The target is protein acetyllysine N-acetyltransferase: MQEWEKALAEAVRLLHNARYVVALVGAGLSQESGIPTFRGPGGLWTRYGEPPMDGYQRFLRDPRAYWEEQLRQETAGPRAELMQAIAQARPNPGHLALVDLERRGVLKCTITQNVDNLHREAGSQRLIEIHGNRTLLRCISCGLRLPRKEFVVREIPPHCPECGGIIKGDGVMFGEPIPKEWLEACYAETARCDCMLLIGTSGTVYPAAGFPQIVKMRGGSLIEFNPLETHLTPLCDVVVRASAAVALPRLVQMLSAEG

The starting binder is a nanobody, numbered sequentially along its chain: QVQLQESGGGLVQAGGSLRLSCAASGSTSNINLMGWYRQAPGKEREFVATITDDGITNYADSVKGRFTISRDNAKNTVYLQMNSLKPEDTAVYYCAVQRLLDIYRYKYKRYWGQGTQVTVSS

Predicted structure:
């Protein structure tokens, strides 16, 4: 029996006693579906350069330039590469396992840092995309979100049909505040949570990196699913050193056998 | 179910002013956007001005500098101060509010008032 399979037995015991389980998901899960990472070897920002830290402020000053560049990059560059990968990707067994846990009533909510739409494609219902969804557009005033493929750009910059505000890609940019409704929902789910699954996340991007600390301070348990050590590992009660696409289906299997 | 009560419309001469008001009642939690829209005869309904719960405003180009939107969150009431009115401002003005129903599936619902007539004579 591999060491991570022994850790799964401990995870099953924690989940059996938990009343409100929330998952916090990062790029590690999406990477197993072929989505490029932003940072690290081979990452989009490593290969093309990082976006400016004041990117949102630059957008606000010149939304026309932002949109002209976005439209120019539809066939080449980091945006095109990411959108092509998203179009080709399919949910992996880790995404499907989270949907199964949700359907069983074990998992109450998924908070994902990923922007690839794969949780929605898999069928997750109680989902908060804290960094947005790259397949969507969003009005920066009223928060309307709509599929990019269903939106015809008739003027640059495009304006919201509901409120006249400016439309941008749904993804949260550097310097952009997370929409307050999304963040309030995340904190509400975190406050209810007595057991958090940390799936493919490094614990380095705030505010999401702070949610596990809140759970721990309130006496909750943390279960980490990551083949690599992270900044969150010292806080975790159980550490499963395997890919989420392998370990999460096995966890579901073990929960079914006991229950 | 949100109920909207508009007031303040009427007949005014060009260059004059009117103040519209609209109070929301019923299930008024999570109203993230309030606004005014108008429909002139033979035209599609168009946005006039909107204001978010944290005070971000947007105006149609045709009314910028002449109209001012404001809201009182405690009263769930939105106001439209219309100055320097022109005959082309003649329309039925509708109040609308947007309520967040389901953040997990990004579902919002829009509620509309009955409309109030604004007529600007030359």
């Amino acid at each position: 029996m591999q060491e991570w399979e022994k850790a799964l037995a401990e995870a099953v015991r924690l989940l059996h006693n938990a009343r409100y389980v929330v998952a916090l998901v990062g790029a590690g899960l999406s990477q197993e579906s072929g989505i490029p990472t932003f940072r690290g070897p081979g990452g989009l920002w490593t290969r093309y350069g990082e976006p400016p830290m004041d990117g949102y402020q630059r957008f606000l000053r010149d939304p026309r330039a932002y949109w002209e560049e976005q439209l120019r990059q539809e066939t080449a560059g980091p945006r095109a590469e990411l959108m092509q990968a998203i179009a080709q990707a399919r949910p992996n067994p880790g995404h499907l396992a989270l949907v199964d846990l949700e359907r069983r009533g074990v998992l109450k909510c998924t908070i994902t840092q990923n922007v690839d739409n794969l949780h929605r494609e898999a069928g997750s219902q109680r989902l908060i995309e804290i960094h947005g969804n790259r397949t969507l557009l969003r009005c920066i005033s009223c928060g309307l979100r709509l599929p990019r493929k269903e939106f015809v750009v008739r003027e640059i910059p495009p304006h919201c049909p509901e409120c006249g505000g400016i439309i941008k890609g749904d993804g949260v940019m550097f310097g952009e505040p997370i929409p307050k409704e999304w963040l309030e929902a995340c904190y509400a789910e975190t406050a209810r949570c007595d057991c958090m699954l940390l799936i493919g996340t490094s614990g380095t991007v705030y505010p999401a990196a702070g949610f596990p600390q809140i759970v721990k301070m309130r006496g909750g348990s943390l279960i980490e699913f990551n083949p690599l050590e992270t900044h969150l590992t010292p806080l975790c009660d159980v550490v499963v050193r395997a890919s989420a696409a392998v370990a999460l289906p096995r966890l579901v299997q073990m929960l079914s056998a006991e229950g | 179910q949100v109920q909207l009560q508009e007031s303040g419309g009427g007949l005014v001469q060009a260059g004059g002013s009117l103040r519209l008001s609209c109070a929301a009642s019923g299930s008024t939690s999570n109203i993230n956007l309030m606004g005014w829209y108008r429909q002139a005869p033979g035209k599609e309904r168009e946005f006039v001005a909107t204001i978010t719960d944290d005070g971000i405003t947007n105006y149609a180009d045709s009314v910028k500098g002449r109209f001012t939107i404001s809201r009182d969150n405690a009263k769930n009431t939105v106001y439209l101060q219309m100055n320097s009115l022109k005959p082309e401002d003649t329309a039925v003005y509708y109040c609308a509010v947007q309520r967040l129903l389901d953040i997990y599936r990004y579902k919002y619902k829009r509620y509309w008032g009955q409309g109030t007539q604004v007529t600007v004579s030359s």

All structures and binding outcomes here are computer predictions rather than measurements.

What happens with valine in place of the binder's Ile103 and arginine in place of Tyr108, both in CDR3? Ile103 rests against target Glu181, Trp182 and Ala185, while Tyr108 grazes target Gly143.

Prediction: The modelled interaction gets stronger, and this becomes the running best. Val103 loses Ala185, but Arg108 hydrogen-bonds to the backbone of target Cys142 and Gly143 and forms a salt bridge with Glu181, which may explain the gain.

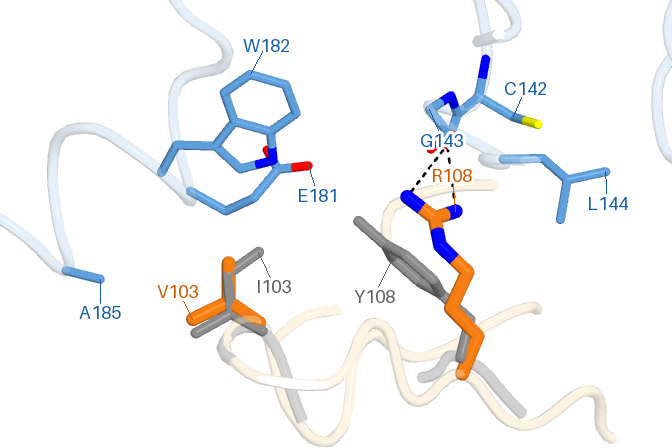
Ile103 to valine and Tyr108 to arginine near target Cys142, Gly143 and Glu181, with old side chains gray, new ones orange and target residues blue. Each close-up shows one of several predicted models, with close polar atoms joined by dashes; the text counts only contacts that most of the models share.

What about phenylalanine in place of Thr52, histidine in place of Ile56 and lysine in place of Val103? The two CDR2 residues touch target Ser141, Ile56 only faintly; Val103 meets target Glu181 and Trp182.

Prediction: Predicted affinity is far lower. No reliable binding arrangement emerges, and no one substitution can be blamed.

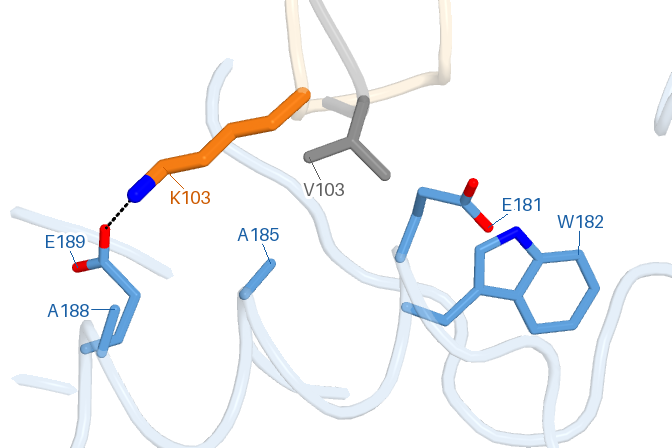
Val103 to lysine near target Glu181 and Trp182.

How does the binder fare with phenylalanine in place of CDR1's Asn32, histidine in place of CDR2's Asn58 and valine in place of Arg108? Asn32 hydrogen-bonds to target Cys142's backbone, Asn58 bonds to target Ser141 and touches Gly164, and Arg108 holds its new contacts.

Prediction: Predicted affinity increases, and all three join the running best. Phe32 lies against Cys142, and His58 keeps the Ser141 bond while covering target Cys163, Gly164 and Gly165. Val108 only brushes target Leu144, so the rings' fit against these loops plausibly outweighs the lost arginine bonds.

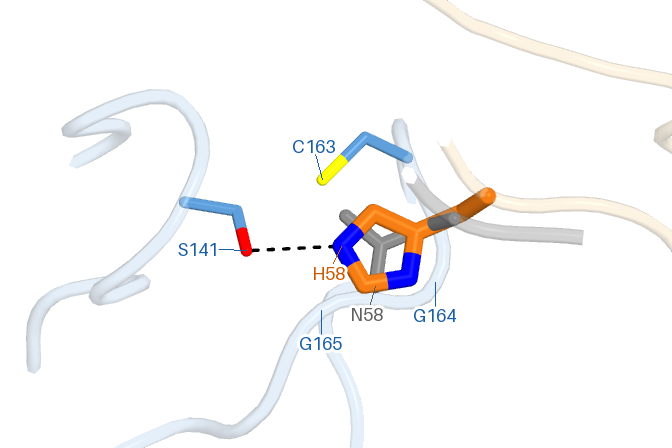
Asn58 to histidine beside target Ser141 and Cys163 through Gly165.

What follows from serine in place of CDR3's Tyr106, which leans on target Arg145 and hydrogen-bonds to its backbone?

Prediction: The substitution is predicted to be severely damaging, leaving no dependable docking. Serine probably cannot replace the ring's broad contact.

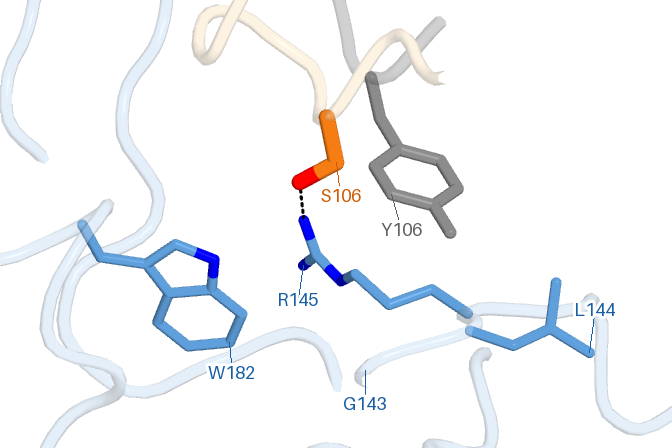
Tyr106 to serine near target Arg145.

And asparagine in place of His58, which spans target Ser141 and Cys163 through Gly165?

Prediction: The modelled interaction gets much weaker, with the binder's placement uncertain. Asparagine served in the starting design, so the ring's wider coverage may matter especially after the other changes.

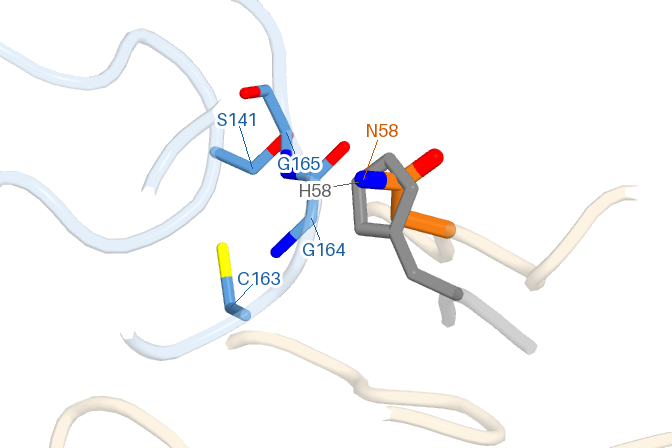
His58 to asparagine beside target Ser141 and Gly164.

What if asparagine in place of His58 comes with phenylalanine in place of Tyr106 and lysine in place of CDR3's Arg110? His58 and Tyr106 sit as just described, and Arg110 forms a salt bridge with target Glu162.

Prediction: This trial is far inferior by the score. Lys110 keeps the salt bridge, but Asn58 scarcely reaches its neighbors, and Phe106 touches target Leu144 and Arg145 without the hydrogen bond. Either loss could contribute.

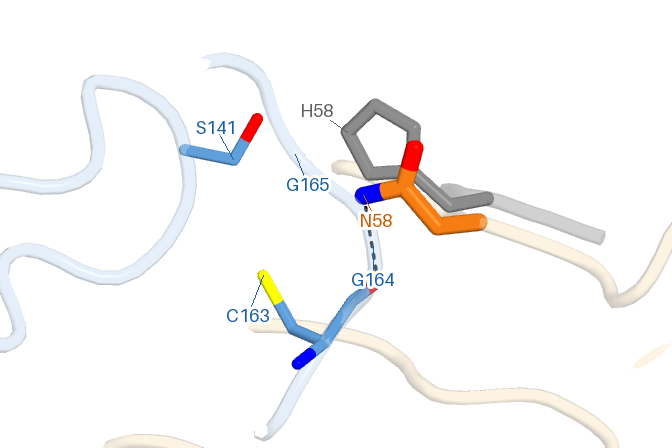
His58 to asparagine near target Ser141, Cys163, Gly164 and Gly165.

What comes of methionine in place of CDR2's Thr50 and asparagine in place of CDR3's Gln98? Thr50 contacts and hydrogen-bonds to target Cys163, as Gln98 does to target Glu162.

Prediction: Predicted affinity decreases sharply, and no convincing complex forms. Methionine lacks threonine's hydroxyl and asparagine is shorter than glutamine, so both bonds may be lost.

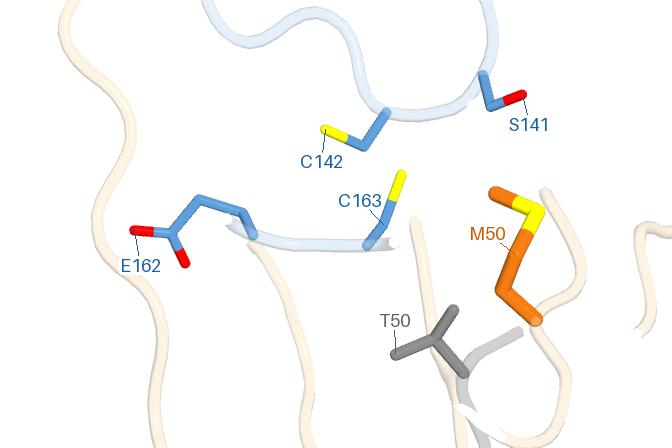
Thr50 to methionine beside target Glu162 and Cys163.

How about isoleucine in place of CDR1's Leu33, tyrosine in place of CDR2's Asp53 and isoleucine in place of CDR3's Tyr104? Leu33 touches target Cys142, Glu162 and Cys163, and Asp53 skims target Lys180. Tyr104 nestles among target Cys109, Arg126, Ile128 and Glu189, hydrogen-bonding to Arg126, Glu189 and, through its backbone, Arg120.

Prediction: The set is predicted to be heavily damaging, with no trustworthy placement. Losing Tyr104's network is a likely cause, though it is not isolated.

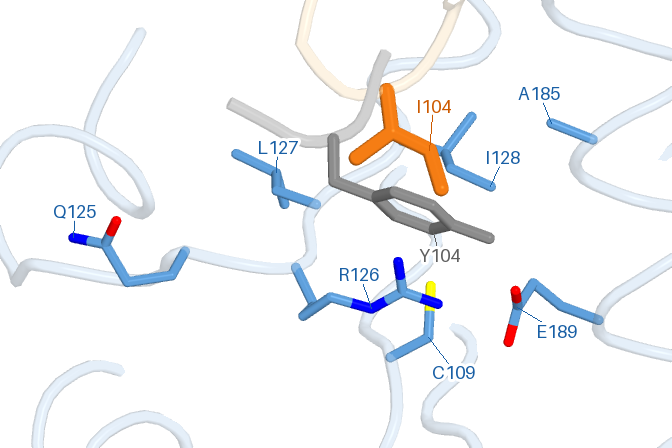
Tyr104 to isoleucine among target Cys109, Arg126, Ile128 and Glu189.

What is the effect of methionine in place of Val103, which meets target Glu181 and Trp182, and glutamine in place of Tyr106, which lies along target Arg145?

Prediction: Predicted affinity is much lower and the docking is unresolved. These flexible chains may fit less snugly than a branched residue and a ring.

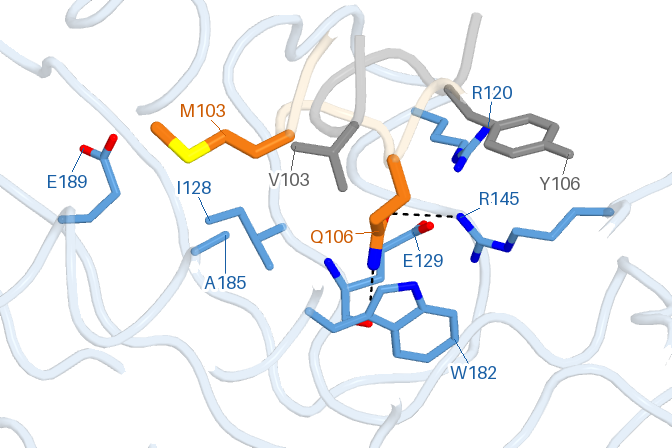
Val103 to methionine and Tyr106 to glutamine near target Arg145 and Trp182.

What happens with tyrosine in place of Phe32 and phenylalanine in place of CDR3's Leu100, residues that touch target Cys142 and Glu181 respectively?

Prediction: The modelled interaction gets far weaker, without a credible arrangement. Both add bulk, so crowding is possible, but the contacts do not settle it.

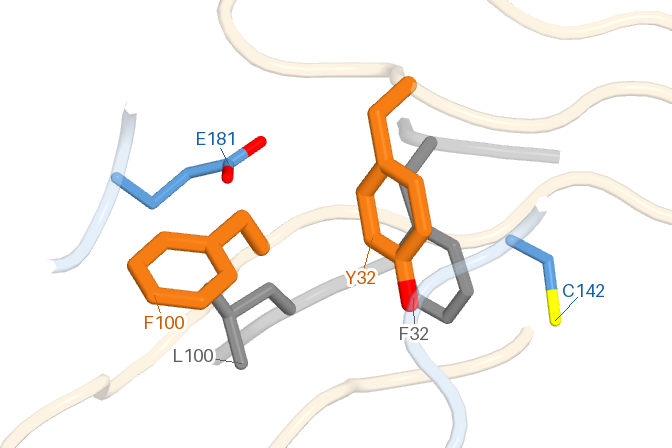
Phe32 to tyrosine and Leu100 to phenylalanine near target Cys142 and Glu181.

How do asparagine in place of His58 and tryptophan in place of Tyr106 fare together? The old rings cover the target's Gly164 loop and Arg145, respectively.

Prediction: The pair is far inferior by the score and cannot be placed reliably. Asn58 does this alone, so tryptophan's own effect is unknown.

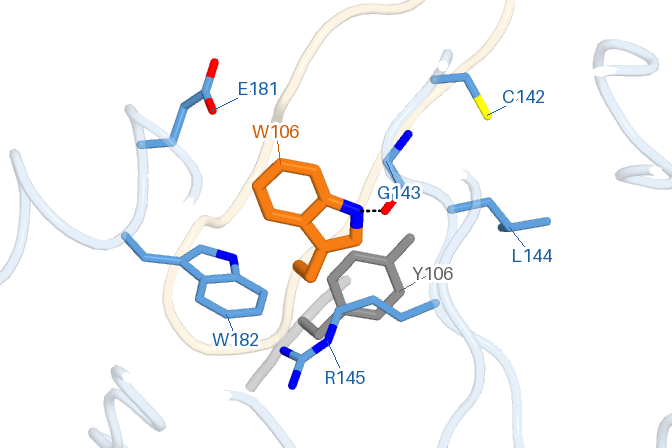
Tyr106 to tryptophan near target Leu144 and Arg145.

What about tyrosine in place of Val108, which just brushes target Leu144?

Prediction: Predicted affinity decreases steeply. Tyr108 rests on Leu144 and hydrogen-bonds to the backbone of target Gly143 and Arg145. However, the binder's Leu33 and Gln98 lose contacts with target Glu162, and its Arg105 loses a hydrogen bond to target Gln125. The starting tyrosine apparently unsettles this altered interface.

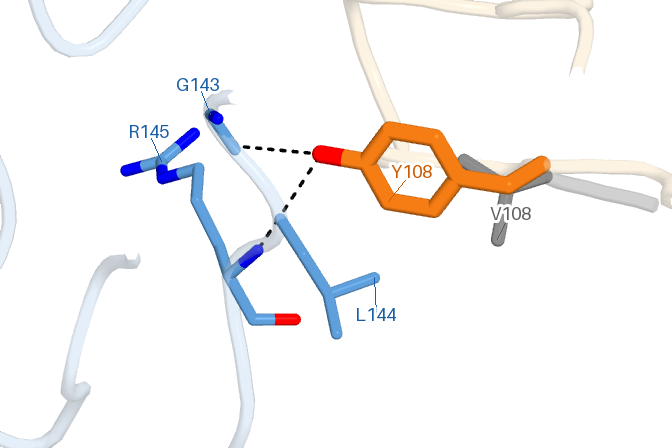
Val108 to tyrosine beside target Gly143, Leu144 and Arg145.

What results from leucine in place of Phe32, phenylalanine in place of Tyr104 and glycine in place of Tyr106? The old rings engage target Cys142, the Arg126 and Glu189 site, and Arg145, respectively.

Prediction: The combination is predicted to be very damaging. The binder shifts: Leu32 meets target Glu181, Phe104 lacks the bonds to Arg126 and Glu189, and Gly106 keeps only a backbone bond to Arg145. Framework residues Tyr37 and Phe47 lose their hold on target Glu162 and Cys163, suggesting that several anchors slip together.

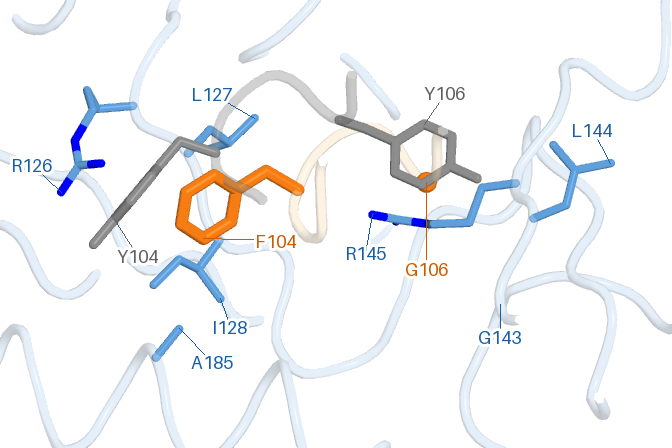
Tyr104 to phenylalanine and Tyr106 to glycine near target Arg126, Ile128 and Arg145.

And isoleucine in place of Val103, which sits against target Glu181 and Trp182?

Prediction: Predicted affinity is higher, making this the running best. Ile103 again reaches target Ala185, although the binder's Leu100 loses Glu181. The extra carbon probably fills this helical surface better.

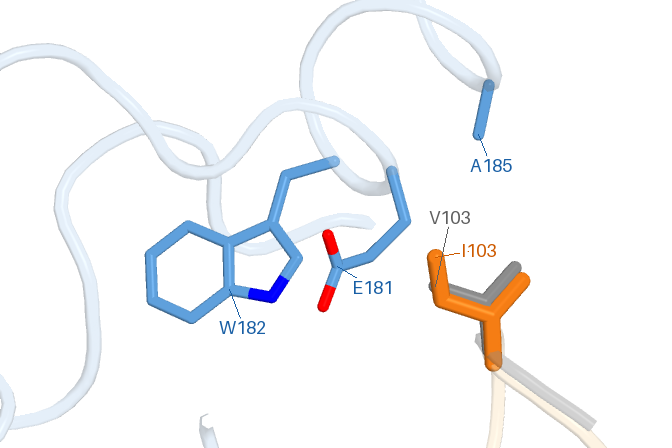
Val103 to isoleucine beside target Glu181, Trp182 and Ala185.

The overall best carries Phe32, His58 and Val108, with Ile103 restored, and its predicted affinity is far higher than the starting design's: QVQLQESGGGLVQAGGSLRLSCAASGSTSNIFLMGWYRQAPGKEREFVATITDDGITHYADSVKGRFTISRDNAKNTVYLQMNSLKPEDTAVYYCAVQRLLDIYRYKVKRYWGQGTQVTVSS

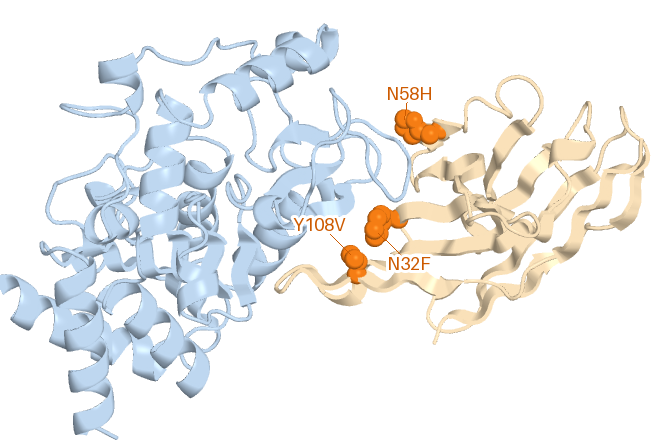
The final complex, with the target pale blue, the binder pale orange and side chains that differ from the start as orange spheres.

The predictions favor a binder that covers the target's Ser141–Cys142 and Glu162–Gly165 loops with histidine at 58 and, less certainly, phenylalanine at 32. They favor isoleucine at 103 against the target helix, tyrosine at 106 along target Arg145, and small valine at 108. Tyr104 seems to supply both a ring and a hydroxyl near target Arg126 and Glu189, while Thr50, Gln98 and Arg110 provide polar links to target Glu162 and Cys163, though none of these four was changed alone. In this setting, the predictions argue against asparagine at 58, serine at 106, tyrosine at 108, and any added contact that comes at the expense of existing anchors.